Side-chain swaps in a minibinder against AmpD

The target is the bacterial 1,6-anhydro-N-acetylmuramyl-L-alanine amidase AmpD.

Target sequence: MTTLKFLTLPEMFIRQSPHCDARPEGEAVSLLVIHNISLPAGQFASVPEQSHVDALFMGTLDTNADASFACLQGLRVSAHCVIWRDGRIFNYVPFSHRAWHAGVSQFAGRERCNDFSIGIELEGTDNLPYTEQQYQSLVALTYFIVQQHPAITPERIVGHCDIAPGRKTDPGIAFDWMRYRSAVREFFL

Starting binder, the first parent sequence: MPEFTDEDVEALEARLRNLGRALRDGVATPMAADIAMDYILDFLQDARDSGQADRFEEALEFFVRSGLARYLDSLEPFVDGELAERLRRRARE

Modelled complex:
């Protein structure tokens, strides 16, 4: 495999979320964080723009749609992108802007990972395999991101569990880090 | 950092009540509860870092009374040692 392999840039559906703001002035984007999400847990959208995850990030979630949503009322959270089970990518927050995805977090001695990171949500759970389409889209999206944000080195691509250990577990045991990191490493040769 | 309003404090209290009720009633999934807790903790970190943590002491005591004791380890970085010990004592009762 040569270092000149070109990846097709992923088609992204822009879905501008109100749950974002400016990054601190002069802040370089230098961390990529992989998450998972499904609402209700373990249930996946057939029509992403009508999903509960989309509604959560857009601030339109109907908390009466499922009993498990009661505690989500009024929350202002988001990620930069969601990769759905079929590999489609929604982009909710411009990468230059801060999404609200990390919560209380630390990486390499630095807190507040939202300030300097990009958050990607994989529709899924900790223990169900992610799809081939999700891996393909994630690799292509990662290539697109690191071209624009070269401070994101291979060591700065981590799971939510790595920046919030003991509290968060995603992307879970089902995520094939060895496969993903092998593909990403080729970007830096 | 933005200064917290009385509405911000009331909103946090409402979210703590909603989470506590959902856990007590057995309707919250781990996924939904963790999302709510991420938001709550991030808010408390902002309060601590801006010197406004004392505005939320009542909300935190309500947190323990609402059955959220399982999250005490997550709270400890955002409270002083006296409050932390008081909350743990209440949780053991």
């Amino acid at each position: 495999m040569t270092t000149l392999k070109f990846l097709t840039l992923p088609e992204m559906f822009i879905r501008q979320s109100p749950h974002c703001d400016a990054r601190p002035e002069g802040e370089a984007v230098s961390l990529l964080v992989i998450h998972n999400i499904s609402l209700p847990a373990g249930q996946f959208a057939s029509v992403p723009e009508q999903s509960h995850v989309d509604a959560l990030f857009m601030g339109t979630l109907d908390t009466n749609a499922d009993a498990s949503f009661a505690c989500l009322q009024g929350l202002r959270v988001s990620a930069h992108c969601v990769i759905w089970r079929d590999g489609r990518i929604f982009n909710y927050v411009p990468f230059s802007h801060r999404a609200w995805h990390a919560g209380v977090s630390q990486f390499a001695g630095r807190e507040r990972c939202n300030d300097f990171s990009i958050g990607i949500e994989l529709e899924g759970t900790d223990n169900l395999p992610y799809t081939e389409q999700q891996y393909q889209s994630l690799v292509a999206l990662t290539y697109f991101i690191v071209q624009q944000h070269p401070a994101i080195t291979p060591e700065r691509i981590v799971g939510h569990c790595d920046i919030a250990p003991g509290r968060k577990t995603d992307p879970g045991i089902a995520f094939d880090w060895m496969r993903y990191r092998s593909a990403v490493r080729e970007f830096f040769l | 950092m933005p200064e917290f309003t009385d509405e911000d404090v009331e909103a946090l209290e409402a979210r703590l009540r909603n989470l506590g009720r959902a856990l007590r009633d057995g309707v919250a999934t781990p996924m939904a509860a963790d999302i709510a807790m991420d938001y709550i903790l991030d808010f408390l970190q902002d309060a601590r870092d801006s010197g406004q943590a004392d505005r939320f002491e009542e909300a935190l005591e309500f947190f323990v009374r609402s059955g959220l004791a399982r999250y005490l380890d997550s709270l400890e970085p955002f409270v002083d040692g006296e409050l932390a010990e008081r909350l743990r004592r209440r949780a053991r009762e």

Every structure and every effect on binding below comes from a computer model's assessment of the interface, not from measurement.

1. What does V27T, in the binder's loop between helices 1 and 2, do? It leaves predicted binding about the same, so the parent sequence stays. Threonine rests against target Ala67 as valine does, suggesting that a similar shape is enough here.

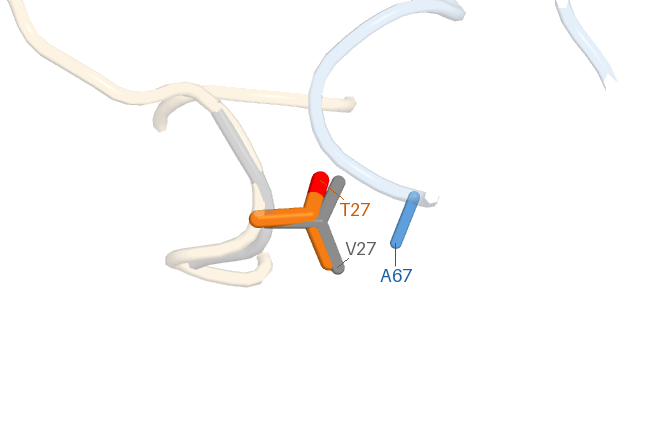
V27T beside target Ala67, with the old side chain gray, the new one orange and the target blue. Each close-up shows one of several predicted models, with close polar atoms joined by dashes; the text counts only contacts that most of the models share.

2. How does D38Y in helix 2 fare? It is predicted to weaken binding greatly and is dropped. Binder Asp38 forms salt bridges with target Arg167 and Lys168, which a bulky, neutral tyrosine cannot do. That is a likely cause, though the candidate cannot be placed reliably on the target.

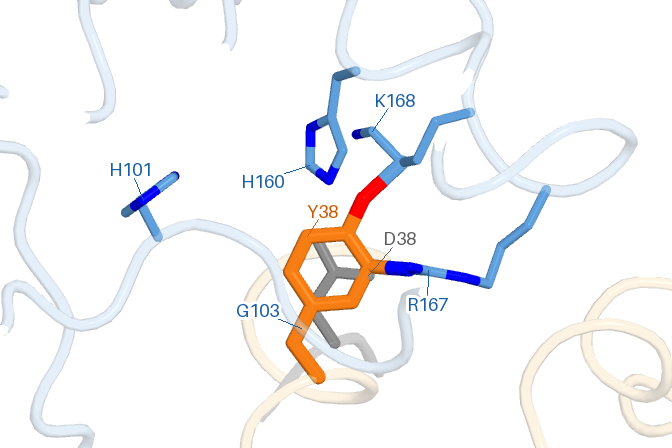
D38Y near target His101, His160, Arg167 and Lys168.

3. What happens when L19Y in helix 1 joins Y39W in helix 2? The candidate is a poorer predicted binder and is set aside. Binder Trp39 keeps tyrosine's contacts with target Leu75, Arg76 and Val77, adding a hydrogen bond to the Arg76 backbone. Binder Tyr19, however, only grazes target Cys71, where leucine packed. Either larger side chain may fit badly.

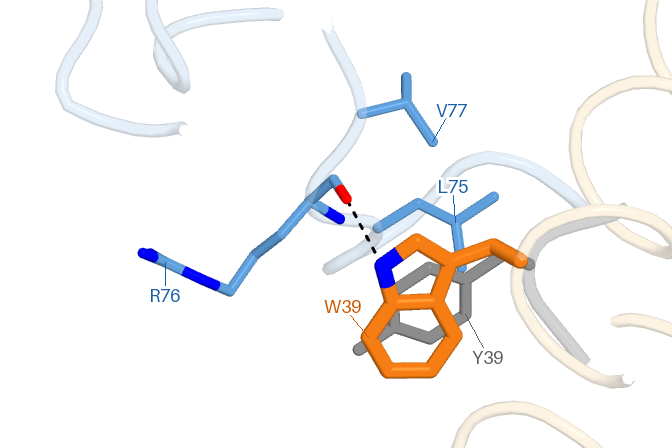
Y39W against target Leu75, Arg76 and Val77.

4. What follows from A28L in the loop, D49L in helix 2 and F78S in helix 4? Predicted binding weakens sharply, and none is kept. Binder Leu28 gains packing against target Cys71, but Leu49 touches target Arg112 without aspartate's salt bridge. Binder Ser78 trades phenylalanine's contact with target Val104 for a hydrogen bond to the target's Pro165 backbone. The losses plausibly outweigh the gains.

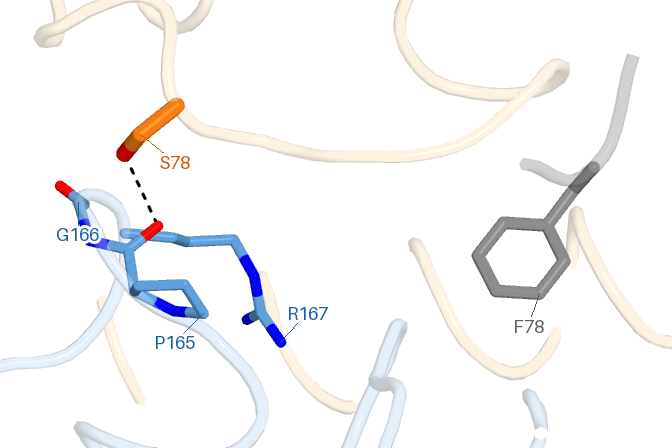
F78S near target Pro165, Gly166 and Arg167, with the old binder laid onto the new pose.

5. How does D38Y behave alongside A22G in helix 1? This candidate is also a far poorer predicted binder and is discarded. Its placement is too uncertain to show contacts. Binder Ala22 only brushes target Cys71, and D38Y alone has a large effect, so losing the salt bridges probably suffices.

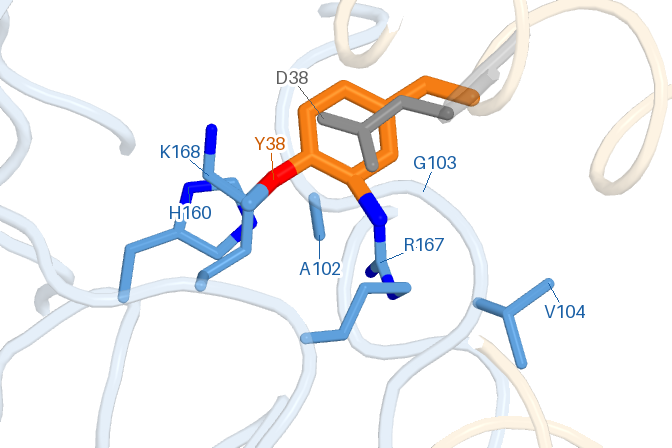
D38Y near target Gly103, Val104, Arg167 and Lys168.

6. Does lengthening two acids in helix 2, with D42E and D49E, matter? Predicted binding hardly moves, and the parent sequence stands. Binder Glu42 still meets target Gly103, while Glu49 keeps the salt bridge to target Arg112 but lies near the like-charged Glu111. Binder Gln45 and Arg48 lose their bonds to that target glutamate, with no evident net cost.

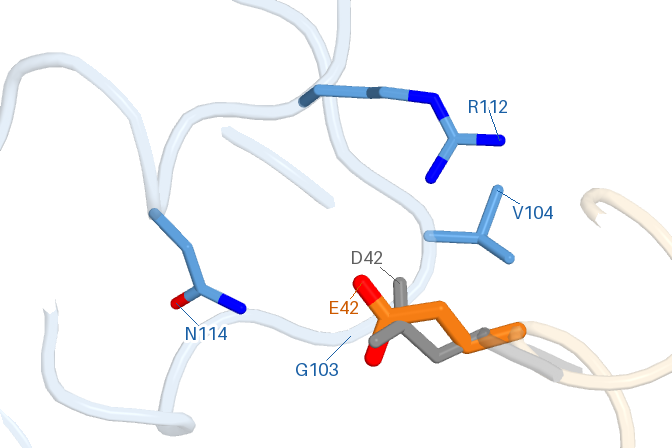
D42E among target Gly103, Val104, Arg112 and Asn114.

7. What is the effect of A22Q in helix 1? The candidate is a comparable predicted binder and is not adopted. Reaching farther than alanine, glutamine lies against target Ala70 and Cys71 and hydrogen-bonds to the latter's backbone. Binder Arg15 shifts its hydrogen bond from the target's Gly74 backbone to that of Gln73. Added contacts need not bring a gain.

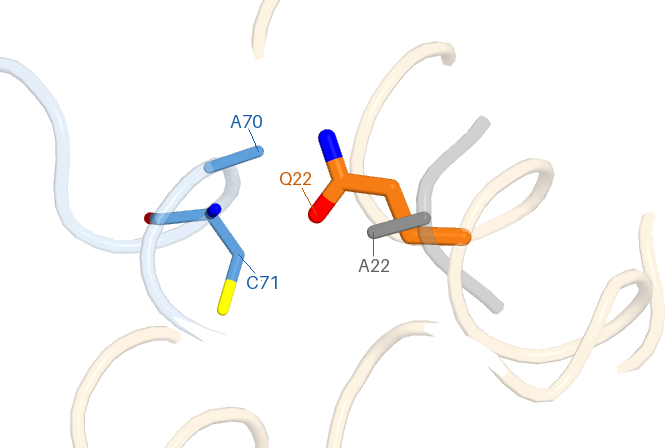
A22Q beside target Ala70 and Cys71.

8. What about R15H in helix 1 with A32T in helix 2? The pair is predicted to strengthen binding, and this candidate becomes the parent sequence. Binder His15 gives up arginine's hydrogen bond to target Gly74 and packs against Gly74 and Leu75. Binder Thr32 keeps alanine's contact with target Leu72 while also touching Ser68 and hydrogen-bonding to its backbone. Threonine's hydroxyl and methyl groups seem suited to this mixed surface, but either swap could be responsible.

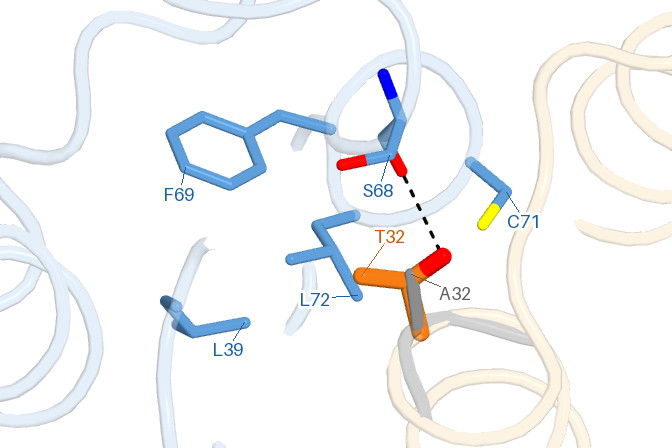
A32T among target Leu39, Ser68, Phe69, Cys71 and Leu72.

9. How does Q45R in helix 2 compare? Predicted binding is essentially unchanged, so glutamine stays. Binder Gln45 touches target Val104 and Arg112 and hydrogen-bonds to Glu111. Arginine retains only the Arg112 contact, bringing positive charges together. The contacts do not explain why this is tolerated.

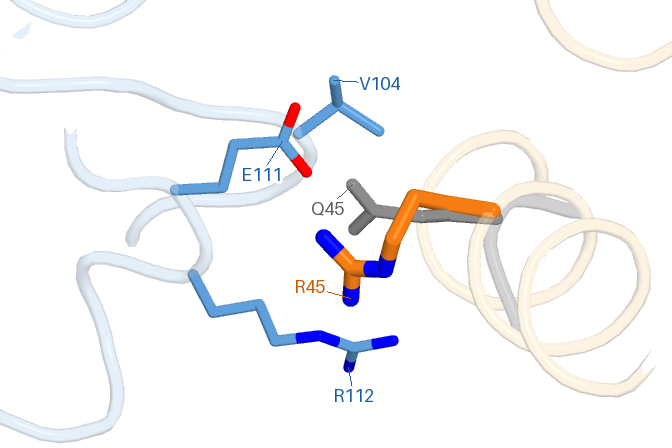
Q45R near target Val104, Glu111 and Arg112.

10. Where do A22W in helix 1 and D42H and R48N in helix 2 lead? They give a much poorer predicted binder and are dropped. Binder Trp22 gains packing against target Ala70 and Cys71. However, His42 loses aspartate's contact with target Gly103 and its hydrogen bond to the Val104 backbone, and binder Asn48 loses arginine's faint contact with target Glu111. Removing an acid near target Arg112 may contribute.

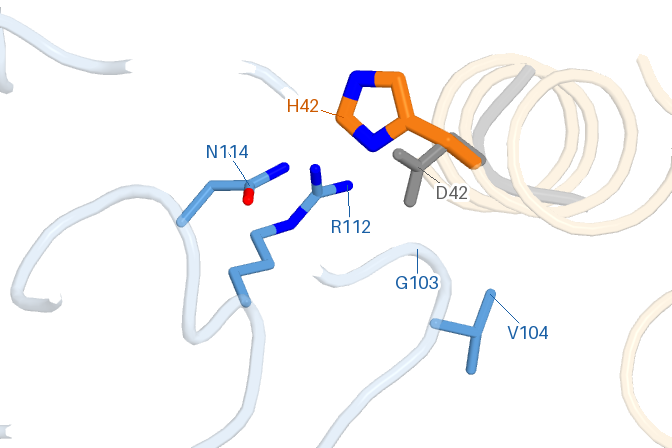
D42H among target Gly103, Val104, Arg112 and Asn114.

11. What do A22I, T32W and F78I, in helices 1, 2 and 4, do together? They are predicted to weaken binding and are not kept. Binder Ile22 reaches target Ala70 and Cys71, while binder Leu19 loses its Cys71 contact. Binder Ile78 still touches target Val104. Tryptophan spreads onto target Leu39, Pro40 and Phe69 but lacks threonine's hydrogen bond to Ser68. The added bulk may disturb the fit.

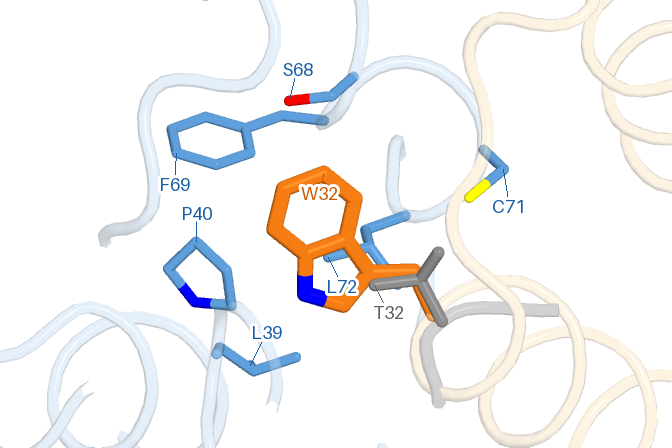
T32W among target Leu39, Pro40, Ser68, Phe69 and Leu72.

12. Do the loop swaps V27I and Q52L make a difference? Predicted binding stays level, and neither is carried forward. Binder Ile27 touches target Ala67 just as valine does, and binder position 52 has no lasting contact with the target before or after.

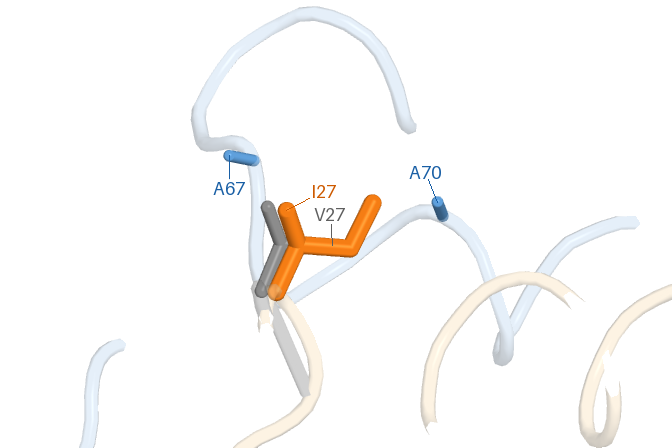
V27I beside target Ala67 and Ala70.

13. What if T32A and Y39A trim two side chains in helix 2? The candidate is predicted to bind about as well as the parent sequence, which is retained. Binder Ala32 loses the bond to target Ser68 but still touches Leu72. Binder Ala39 only skims target Leu75 and Val77, where tyrosine packed. Either both side chains are dispensable or the swaps offset each other.

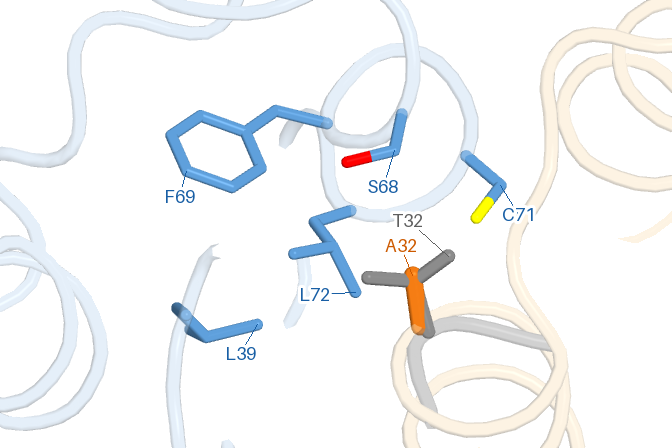
T32A among target Leu39, Ser68, Phe69, Cys71 and Leu72.

14. How does H15Q in helix 1 fare with I35W and L41Q in helix 2? This is a far poorer predicted binder, and it is set aside. Binder Gln15 and Gln41 gain hydrogen bonds to the target's Gln73 backbone and Arg167, respectively. But binder Trp35 loses isoleucine's contact with target Leu72, and binder Met31, Asp38 and Gln45 each lose some packing. Tryptophan may be too large for this hydrophobic patch, though its effect is not isolated.

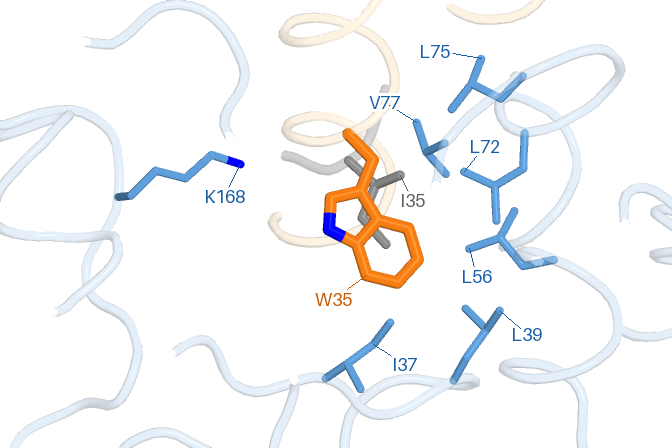
I35W among target Ile37, Leu39, Leu56, Leu72 and Val77.

15. What comes of D42E and D46E in helix 2 with F78L in helix 4? The result is a better predicted binder, and all three swaps enter the parent sequence. Binder Glu42 stays against target Gly103 and hydrogen-bonds to Asn114 instead of the Val104 backbone. Binder Glu46 preserves the salt bridge with target Arg112. Binder Leu78 still touches target Val104, now joined by binder Pro77. Keeping the chemistry while adjusting reach may improve the fit, but no single swap can be credited.

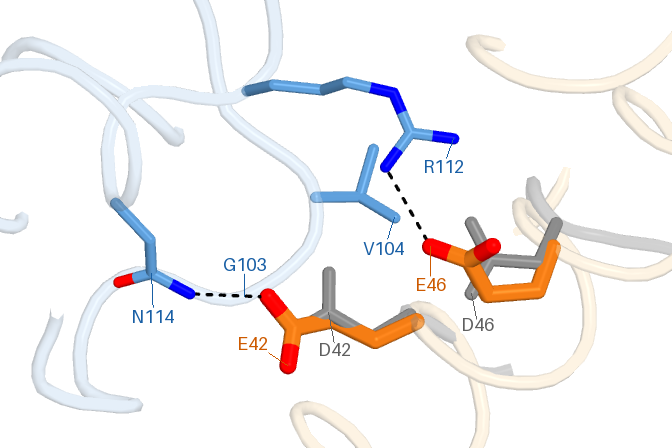
D42E and D46E near target Gly103, Val104, Arg112 and Asn114.

16. How do H15F in helix 1 and L72W in helix 4 affect the design? They are predicted to weaken binding, so both are dropped. Phenylalanine meets target Gly74 and Leu75 as histidine does, and the binder's own position 72 makes no stable target contact in either form. The effect may be indirect: binder Arg48 loses its salt bridge to target Glu111, and binder Pro77 and Leu78 leave target Val104.

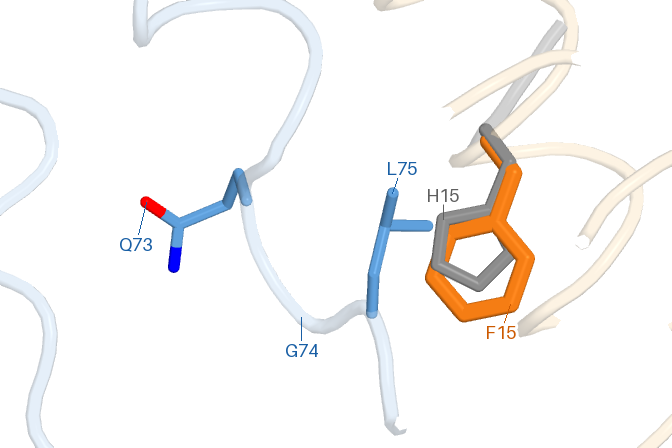
H15F beside target Gln73, Gly74 and Leu75.

17. What happens with T32F and D49W in helix 2? Binding is predicted to weaken severely, and the parent sequence stays. Binder Phe32 adds contacts with target Leu39 and Phe69 but forfeits the Ser68 hydrogen bond. Binder Trp49 lies against target Arg112 without a salt bridge. Binder Met31 and Ile35 also lose target Ile37. The new packing apparently cannot make up for these losses.

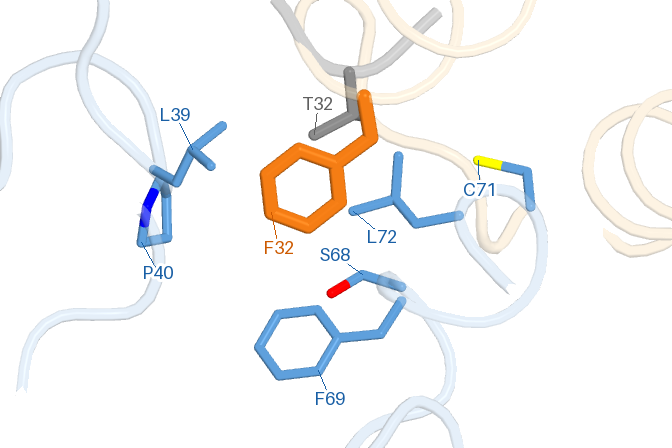
T32F among target Leu39, Pro40, Ser68, Phe69 and Leu72.

18. What does Y39V in helix 2 do? It is predicted to strengthen binding and is kept. Tyrosine spans target Leu75, Arg76 and Val77, whereas valine touches only Leu75. The contacts alone do not explain the gain, though a compact hydrophobic side chain may let the helix settle more comfortably.

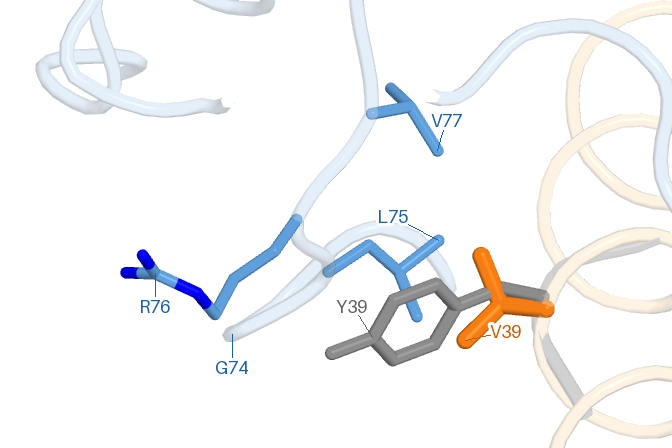
Y39V beside target Gly74, Leu75, Arg76 and Val77.

The best candidate overall carries R15H, A32T, Y39V, D42E, D46E and F78L. It is a far better predicted binder than the start, with a confidently modelled interface.

Its sequence: MPEFTDEDVEALEAHLRNLGRALRDGVATPMTADIAMDVILEFLQEARDSGQADRFEEALEFFVRSGLARYLDSLEPLVDGELAERLRRRARE

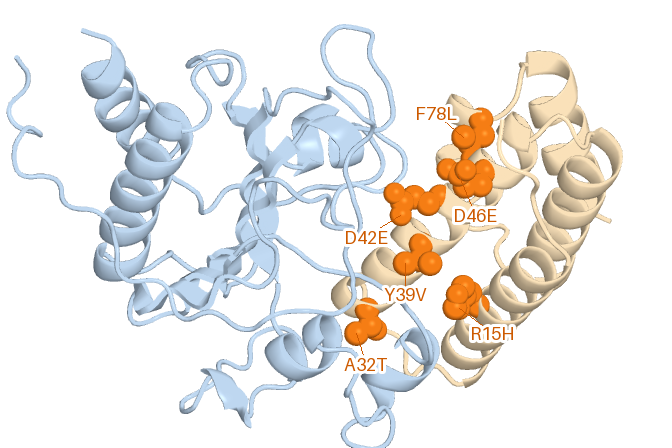
The whole final complex, with the target pale blue, the binder pale orange and the side chains that differ from the start as orange spheres.

The predictions favor a binder whose helix 2 carries most of the interface, with moderately sized, mostly hydrophobic side chains in its first half. Binder Met31, Thr32, Ile35, Ala36 and Val39 cover the patch around target Ile37, Cys71, Leu72 and Leu75, supported by binder His15 and Leu19. Valine is favored over tyrosine at position 39, the only gain traced to a single swap.

Farther along, the predictions favor acids: binder Asp38 facing target Arg167 and Lys168, Glu42 facing target Asn114, and Glu46 and Asp49 facing target Arg112. Binder Leu41 and Leu78 supply hydrophobic contact with target Val104, while binder positions 22, 27 and 45 tolerate some variation.

The clearest thing to avoid is trading binder Asp38 for tyrosine. Aromatic residues at binder positions 32 and 35, and loss of the acid at 42 or 49, also accompany weaker predicted binding, although they appear only in combination with other swaps.